The target is a DUF5615 domain-containing protein from Haloferacales, or possibly one domain of it. Its site spans helices, strands and loops, mixing acidic side chains with aromatic and aliphatic patches. The binder is a nanobody. All structures and binding effects here are computed, and none is measured.

Target sequence: MFGEFTEDAELLAWCGEHGVALMTNNARDFEELHREIDHAGLLLYYDQNRPDEDPEGLARVVDEVFTQYGATDIENEVVDLDEWYDWLHG

Starting nanobody: QGQLVESGGGLVQPGGSLRLSCADAGDSFGLYQPAWYRQAPGKERELVARILSRPATDYADFVKGRFTISRDNAKSTLYLQMNSLKPEDTAMYYCARRTITDPEYNYWGQGTRVTVSA

Computed backbone of the complex, before any changes:
Amino acid sequence: MFGEFTEDAELLAWCGEHGVALMTNNARDFEELHREIDHAGLLLYYDQNRPDEDPEGLARVVDEVFTQYGATDIENEVVDLDEWYDWLHG
Amino acid sequence: QGQLVESGGGLVQPGGSLRLSCADAGDSFGLYQPAWYRQAPGKERELVARILSRPATDYADFVKGRFTISRDNAKSTLYLQMNSLKPEDTAMYYCARRTITDPEYNYWGQGTRVTVSA
């Protein structure tokens, strides 16, 4: 009944407990969970091919996200990596 | 389900200031990447400012430090402080937001009119 949601919820909670952000292209599965579960940041990319097509570009965007947040807590934030790429290179 | 409601528009002389507000009239706190857009008669709707994330704010080039977007999460309210207003700022101003599942802005208020006239 809650198998897939339970697994995603456990993953997001585990990431939050360990202070690690969760990077995924599965925005739909996390739509309600990110509001219900405290987490250490949810980093979304919408093009499922992006990690294979431009892994270095994706890594640079992620690095810039954490640089911009700096001492600001990324807890419970949802970051659109595709828009950050455009914003930074605009 | 939330409903965005803008307020604070009006008639102001050039050089004046206005503060626009946008409240989620529903029970949702889901203001993800909230934004202000504007549309002048006969023109296309254009981005004014948006909050991408807590540290990151995106302003249109024409703003040039005159406007400041901000939010108060406790009140589920988005603001636009507009200073040094010019006649070319005359437009309907719209509050908008998106969801994390859709990169396009699909949630819009009905707008508040700003008129800057000598």

Numbering is sequential along each chain. Each mutant is compared with the reference, the best design so far, and its replacements carry forward only if it becomes the new reference.

Q: If you try Q33K in the binder, what outcome for binding do you anticipate?

A: A large predicted decline. The binder's Q33, in CDR1, hydrogen-bonds to target E83. Lysine might seem a natural partner for that acid, but the mutant cannot be placed reliably on the target, so contacts do not explain the loss.

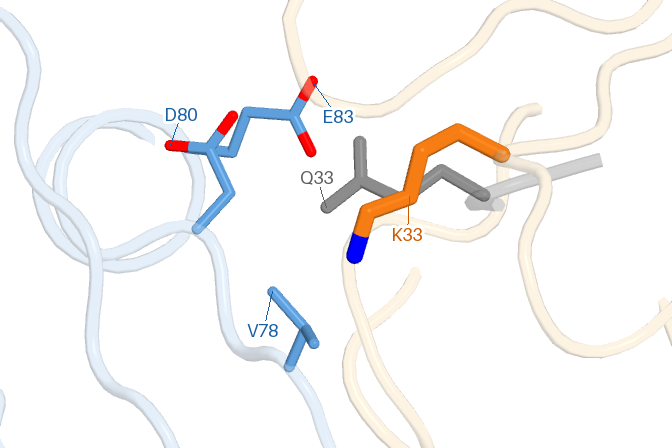
Q33K beside target V78, D80 and E83, with the old side chain gray, the new one orange and target residues blue. Dashes in these pictures mark polar contacts in a single prediction; the text counts only contacts that most of the models share.

Q: Does Y32F make this nanobody a weaker binder?

A: No, it is predicted to be stronger, and it becomes the reference. In CDR1, Y32 rests on target V78 and hydrogen-bonds to its backbone. Phenylalanine keeps the packing without the bond, suggesting that the ring is what this nonpolar spot needs.

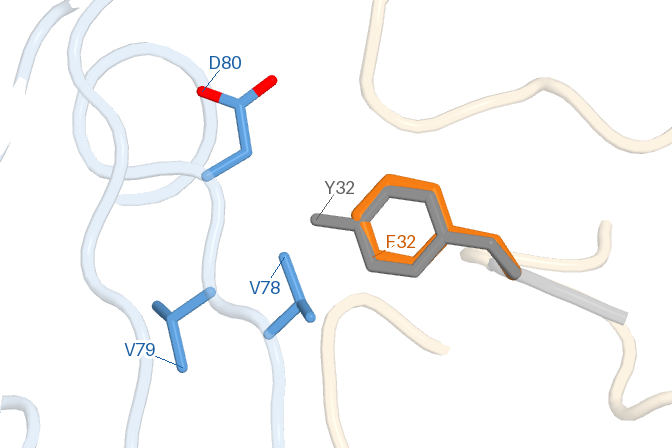
Y32F beside target V78, V79 and D80.

Q: Can you say whether R54K raises binding?

A: It doesn't; predicted binding is about flat. R54, in CDR2, forms a salt bridge with target E77 and a hydrogen bond to the backbone of target D73. Lysine loses the bridge but keeps that bond, adding packing on target Y69 and a backbone hydrogen bond to E77, which may compensate.

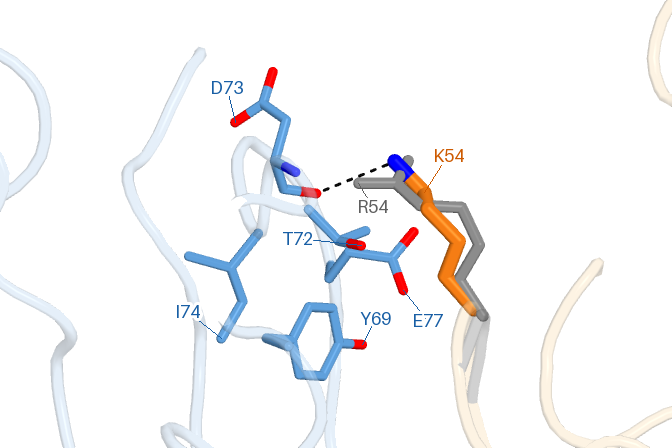
R54K among target Y69, T72, D73 and E77.

Q: What do you expect if you try S53F?

A: A steep decline in modelled binding. The small S53 of CDR2 lies against target Y69 and hydrogen-bonds to it. The mutant has no dependable bound position, plausibly because phenylalanine removes the hydroxyl and forces a ring into a tight space.

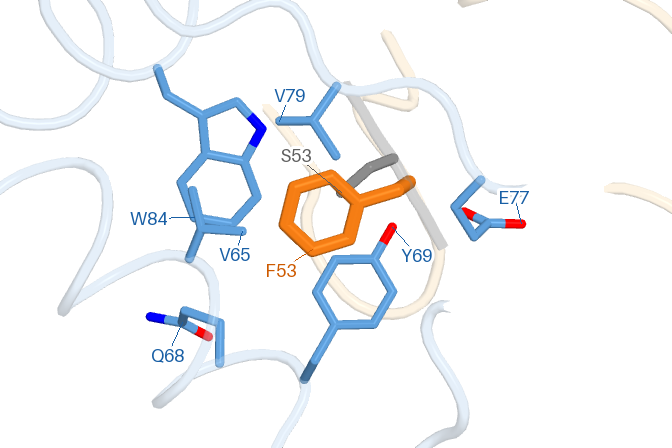
S53F, laid onto the earlier design's pose, near target Q68, Y69, E77 and W84.

Q: Does I100V weaken binding?

A: Yes, the prediction is weaker. I100, in CDR3, nestles among target E31, H34, L44 and V78, while its backbone bonds to target Y46. Valine is a carbon shorter and may fill this space less well, though its placement is too uncertain to confirm that.

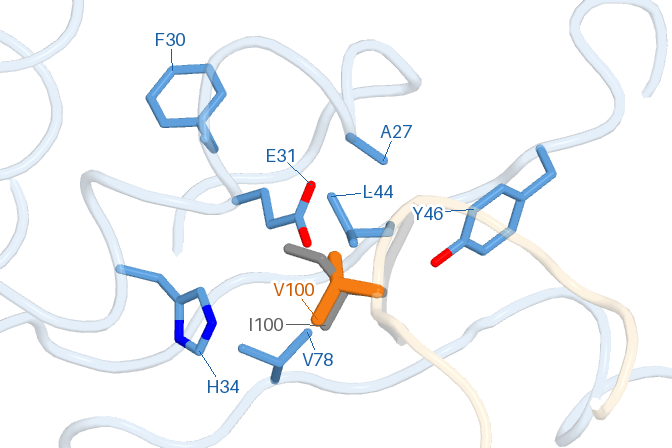
I100V among target E31, H34, L44, Y46 and V78.

Q: Would you say S53G raises binding?

A: It does in the prediction, and G53 joins F32 in the reference. Serine's hydrogen bond to target Y69 goes, and glycine only grazes target Y69 and E77. However, binder L52 gains packing on target W84, and the backbone of binder R54 bonds to Y69. Dropping the side chain may let CDR2 settle more snugly.

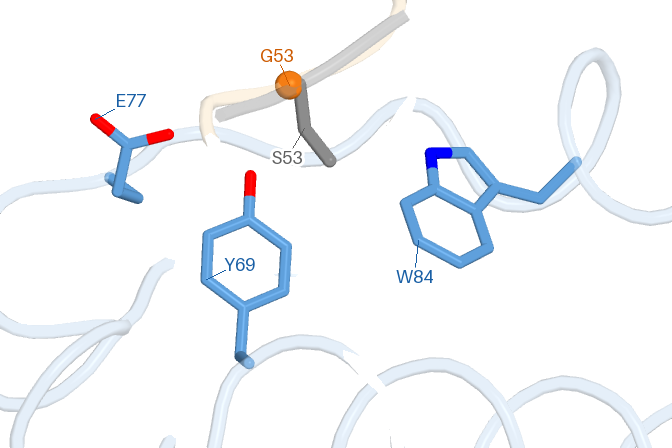
S53G near target Y69, E77 and W84.

Q: If you try P55N, what outcome do you anticipate?

A: A predicted decline. P55, in CDR2, sits against target Q68 and Y69. Asparagine keeps Q68 and bonds to its backbone but leaves Y69, while binder R54 shifts its salt bridge from target E77 to D73. Proline's rigid ring probably helps organize this loop.

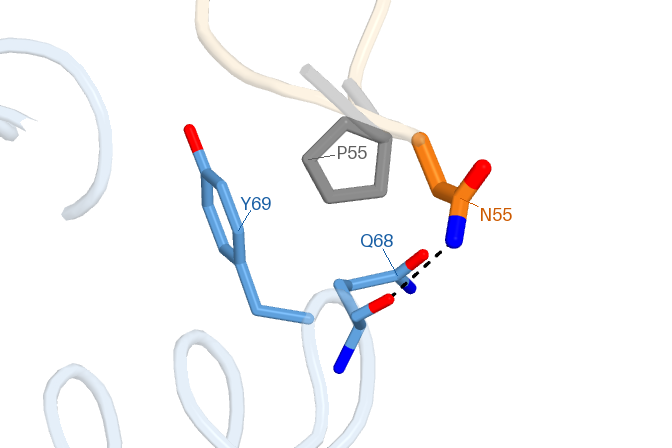
P55N beside target Q68 and Y69.

Q: Does Q33P make the binder weaker?

A: Yes, it is modelled as weaker. In this reference Q33 only brushes target D80 and E83, and proline makes no lasting contact. Nearby CDR1 contacts rearrange, with binder F29 leaving target R35, so proline may be distorting the backbone.

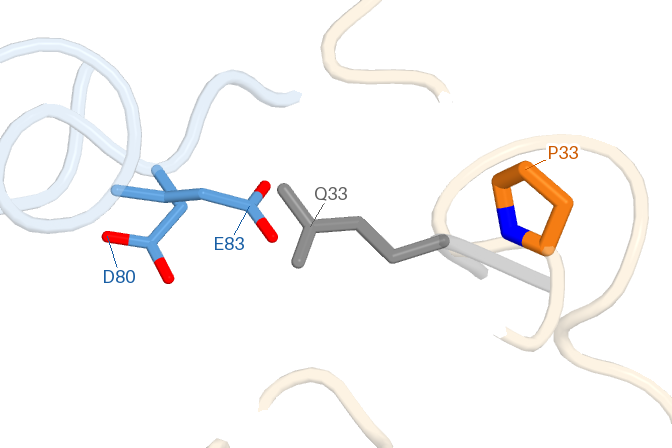
Q33P near target D80 and E83.

Q: Can you say whether Q33Y+I100V raises binding?

A: It doesn't; it sharply lowers predicted binding. No reliable complex shows what becomes of Q33's light touch on target D80 and E83, or of I100's packing. I100V is unfavorable alone in an earlier reference, and tyrosine's bulk may add to the harm, but its share is not isolated.

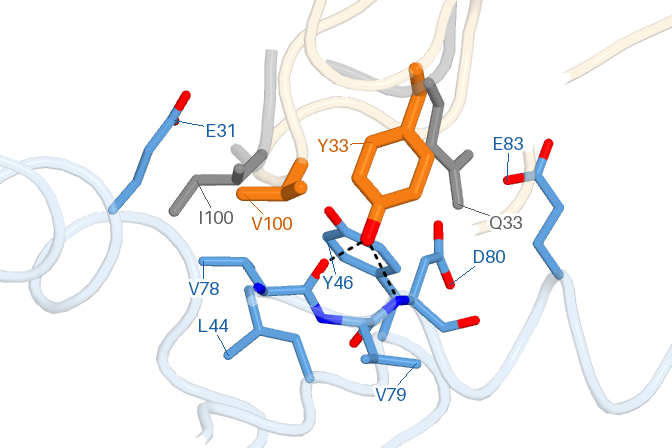
Q33Y+I100V with target E31, L44, Y46, V78, D80 and E83.

Q: What outcome do you anticipate from P55M?

A: A large computed decline. Proline's packing on target Q68 and Y69 gives way to glancing contact with Q68 and D73, and a new salt bridge from binder R98 to target E83 does not offset it. As with asparagine, a flexible side chain seems a poor substitute for the compact ring.

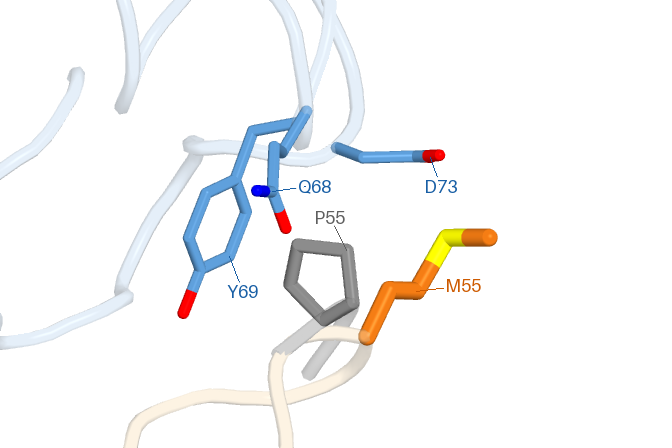
P55M near target Q68, Y69 and D73.

Q: Does T57F weaken binding?

A: No, predicted binding is essentially unchanged. Threonine and phenylalanine alike only skim target W87 from this CDR2 position. An added aromatic ring apparently offers little when it has no surface to lie against.

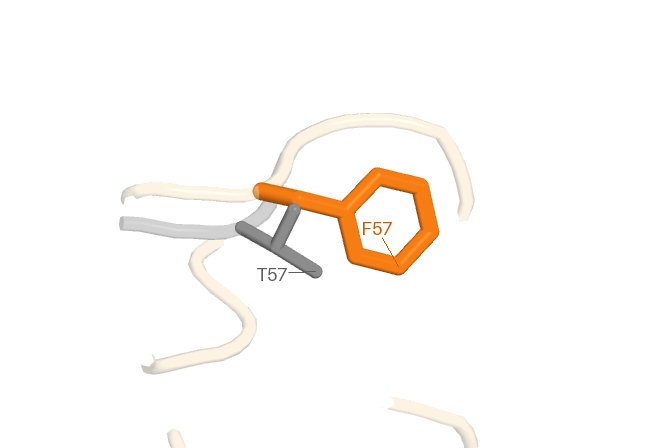
T57F, with no target residue close enough to be drawn.

Q: Would you say F32Y raises binding?

A: It doesn't; modelled binding stays about level, and F32 remains. Tyrosine restores the hydrogen bond to the backbone of target V78, while binder I100 loses packing on target L44. Phenylalanine's earlier advantage thus seems to depend on the surrounding sequence.

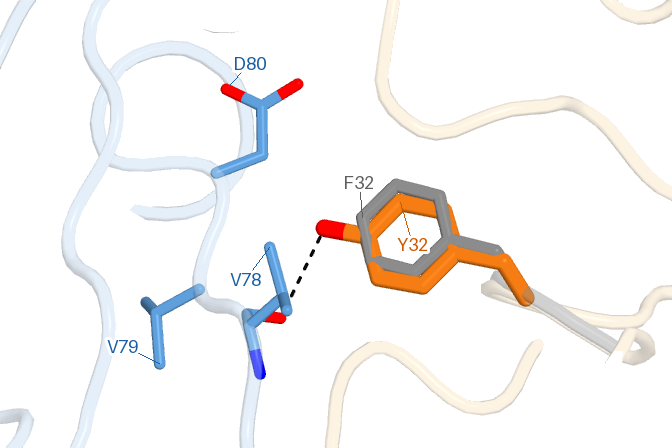
F32Y beside target V78, V79 and D80.

Q: If you try L52I+R54N, what do you expect?

A: Essentially no predicted change, although the nanobody shifts. Like leucine, I52 lies against target W84 and W87, and it adds target E83. N54 gives up arginine's links to target D73 and E77 and hydrogen-bonds with target Q68, Y69 and W84, while binder R71 takes over the salt bridge to E77. The gains and losses appear to balance.

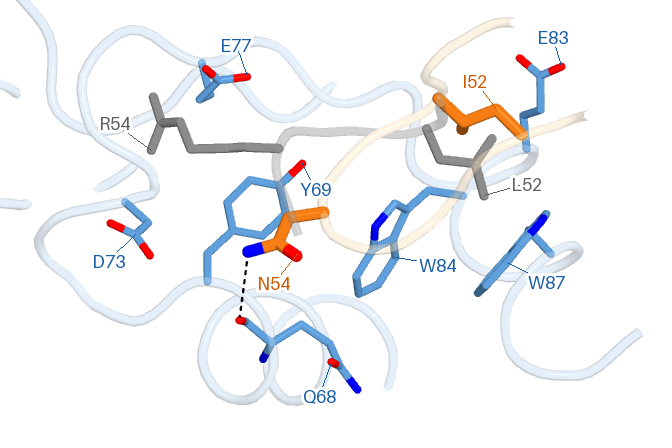
L52I+R54N among target Q68, Y69, E77, W84 and W87.

Q: Does T99M make the binder weaker?

A: Yes, weaker by prediction. T99, in CDR3, has no persistent target contact, whereas methionine reaches target E31. Meanwhile binder I100 loses its packing on E31, binder R98 its hydrogen bond to target Y46, and binder F32 its packing on target V78. The new contact seems to displace more useful ones.

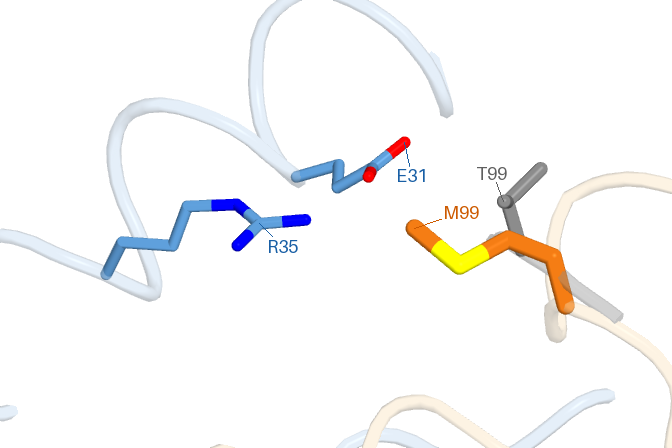
T99M near target E31 and R35.

Q: Can you say whether F32Y+G53A raises binding?

A: It doesn't; computed binding falls greatly, and no trustworthy arrangement emerges. F32Y alone is neutral, which points to G53A or the combination. Near target Y69, alanine's methyl group may crowd the loop without offering the hydrogen bond that serine makes.

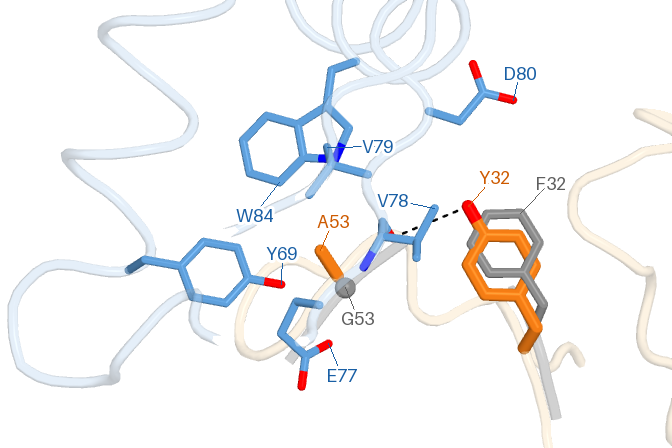
F32Y+G53A with target Y69, E77, V78 and W84.

Q: What do you anticipate if you try T101A?

A: Essentially no change in predicted binding. T101, in CDR3, leans on target A27, R28 and E31. Alanine keeps the R28 contact and hydrogen-bonds to E31 through its backbone, so threonine's broader packing appears dispensable.

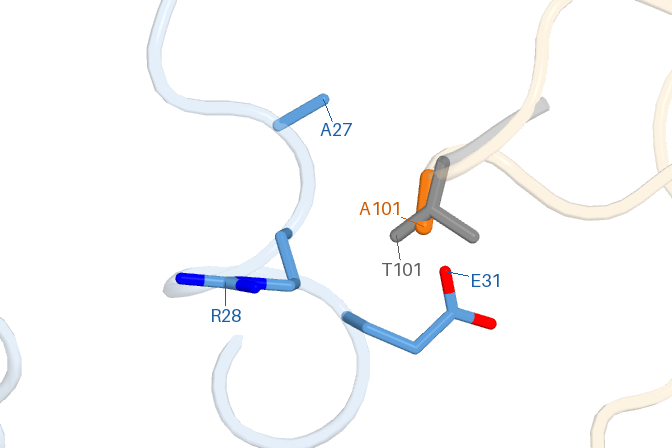
T101A beside target A27, R28 and E31.

Q: Does R54Y+T99K weaken binding?

A: Yes, it is predicted to be far weaker, with no credible docked structure. Tyrosine cannot reproduce R54's salt bridge to target E77 and brings a broad ring, while lysine puts a long chain where methionine is unfavorable. Either replacement, or both, could be responsible.

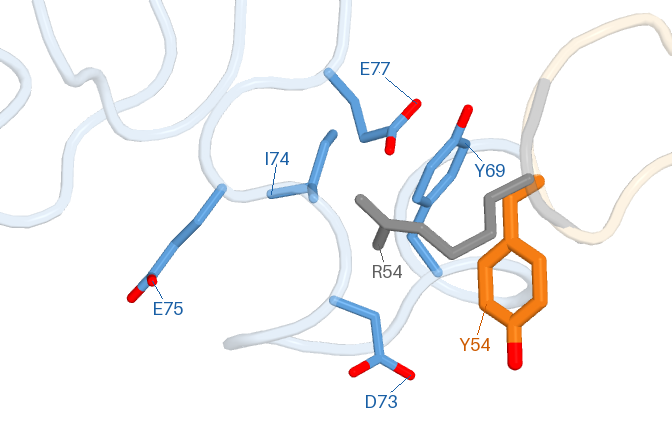
R54Y among target Y69, D73, E75 and E77.

Q: Would you say Q33L+T101S raises binding?

A: It does, as modelled, and both replacements enter the reference. Like glutamine, L33 hardly meets target D80 and E83. S101 trades threonine's packing for side-chain and backbone hydrogen bonds to target E31, a natural partner for a hydroxyl. Binder R98 also gains a salt bridge to target E83. Neither replacement is tested alone, so the credit belongs to the pair.

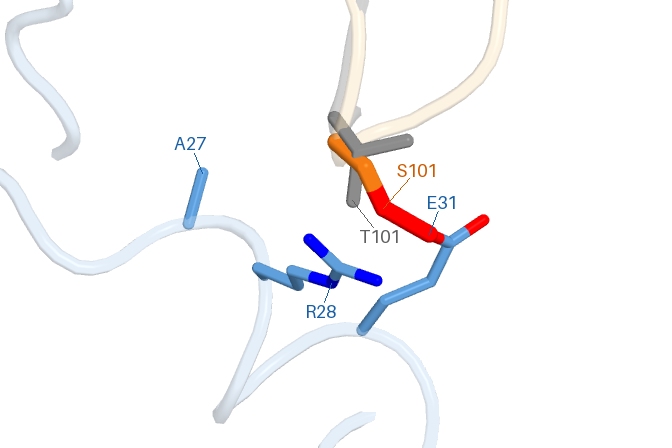
T101S beside target A27, R28 and E31.

Q: If you try R54W, what outcome do you anticipate?

A: A large predicted decline. Arginine's hydrogen bonds with target Y69 and D73 and its salt bridge to target E77 vanish, leaving tryptophan in faint contact with Y69 and D73. Binder P55 also comes off Y69. Since lysine is tolerated, as is asparagine alongside L52I, bulk is a likelier cause than lost charge alone.

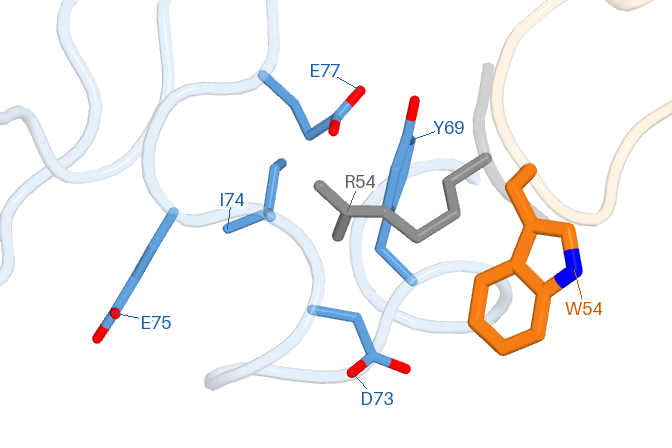
R54W among target Y69, D73, E75 and E77.

The best design overall carries Y32F+Q33L+S53G+T101S. It is predicted to bind far better than the start, with moderate confidence in its modelled interface.

Final nanobody: QGQLVESGGGLVQPGGSLRLSCADAGDSFGLFLPAWYRQAPGKERELVARILGRPATDYADFVKGRFTISRDNAKSTLYLQMNSLKPEDTAMYYCARRTISDPEYNYWGQGTRVTVSA

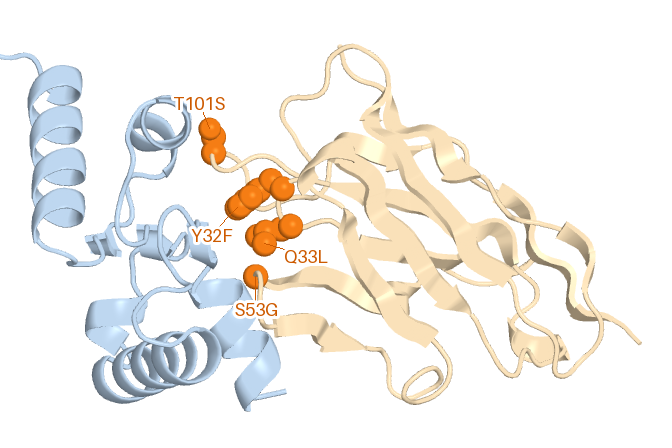
The whole final complex, with the target pale blue, the binder pale orange and side chains that differ from the start as orange spheres.

For this target, the predictions favor positive side chains facing its acids: binder R50 and R98 at target E83, R98 also at target D80, and arginine or lysine at binder position 54 near target E77. They pair these with nonpolar packing, placing an aromatic ring at binder position 32 on target V78, and binder L52 and A56 on target W84 and W87, with binder D58 also engaging W87.

In CDR2, they favor glycine at 53 and proline at 55, close to target Y69. In CDR3, they favor isoleucine at 100 against target H34 and V78, threonine at 99, and a small residue at 101 beside target E31, with serine doing best in combination with leucine at binder position 33.

They disfavor large rings at binder positions 53 and 54, replacing P55, shortening I100, long side chains at 99, and lysine or proline at 33. A new contact is worth judging by what happens to its neighbors, since predicted binding here can fall when one is added and rise when one is removed.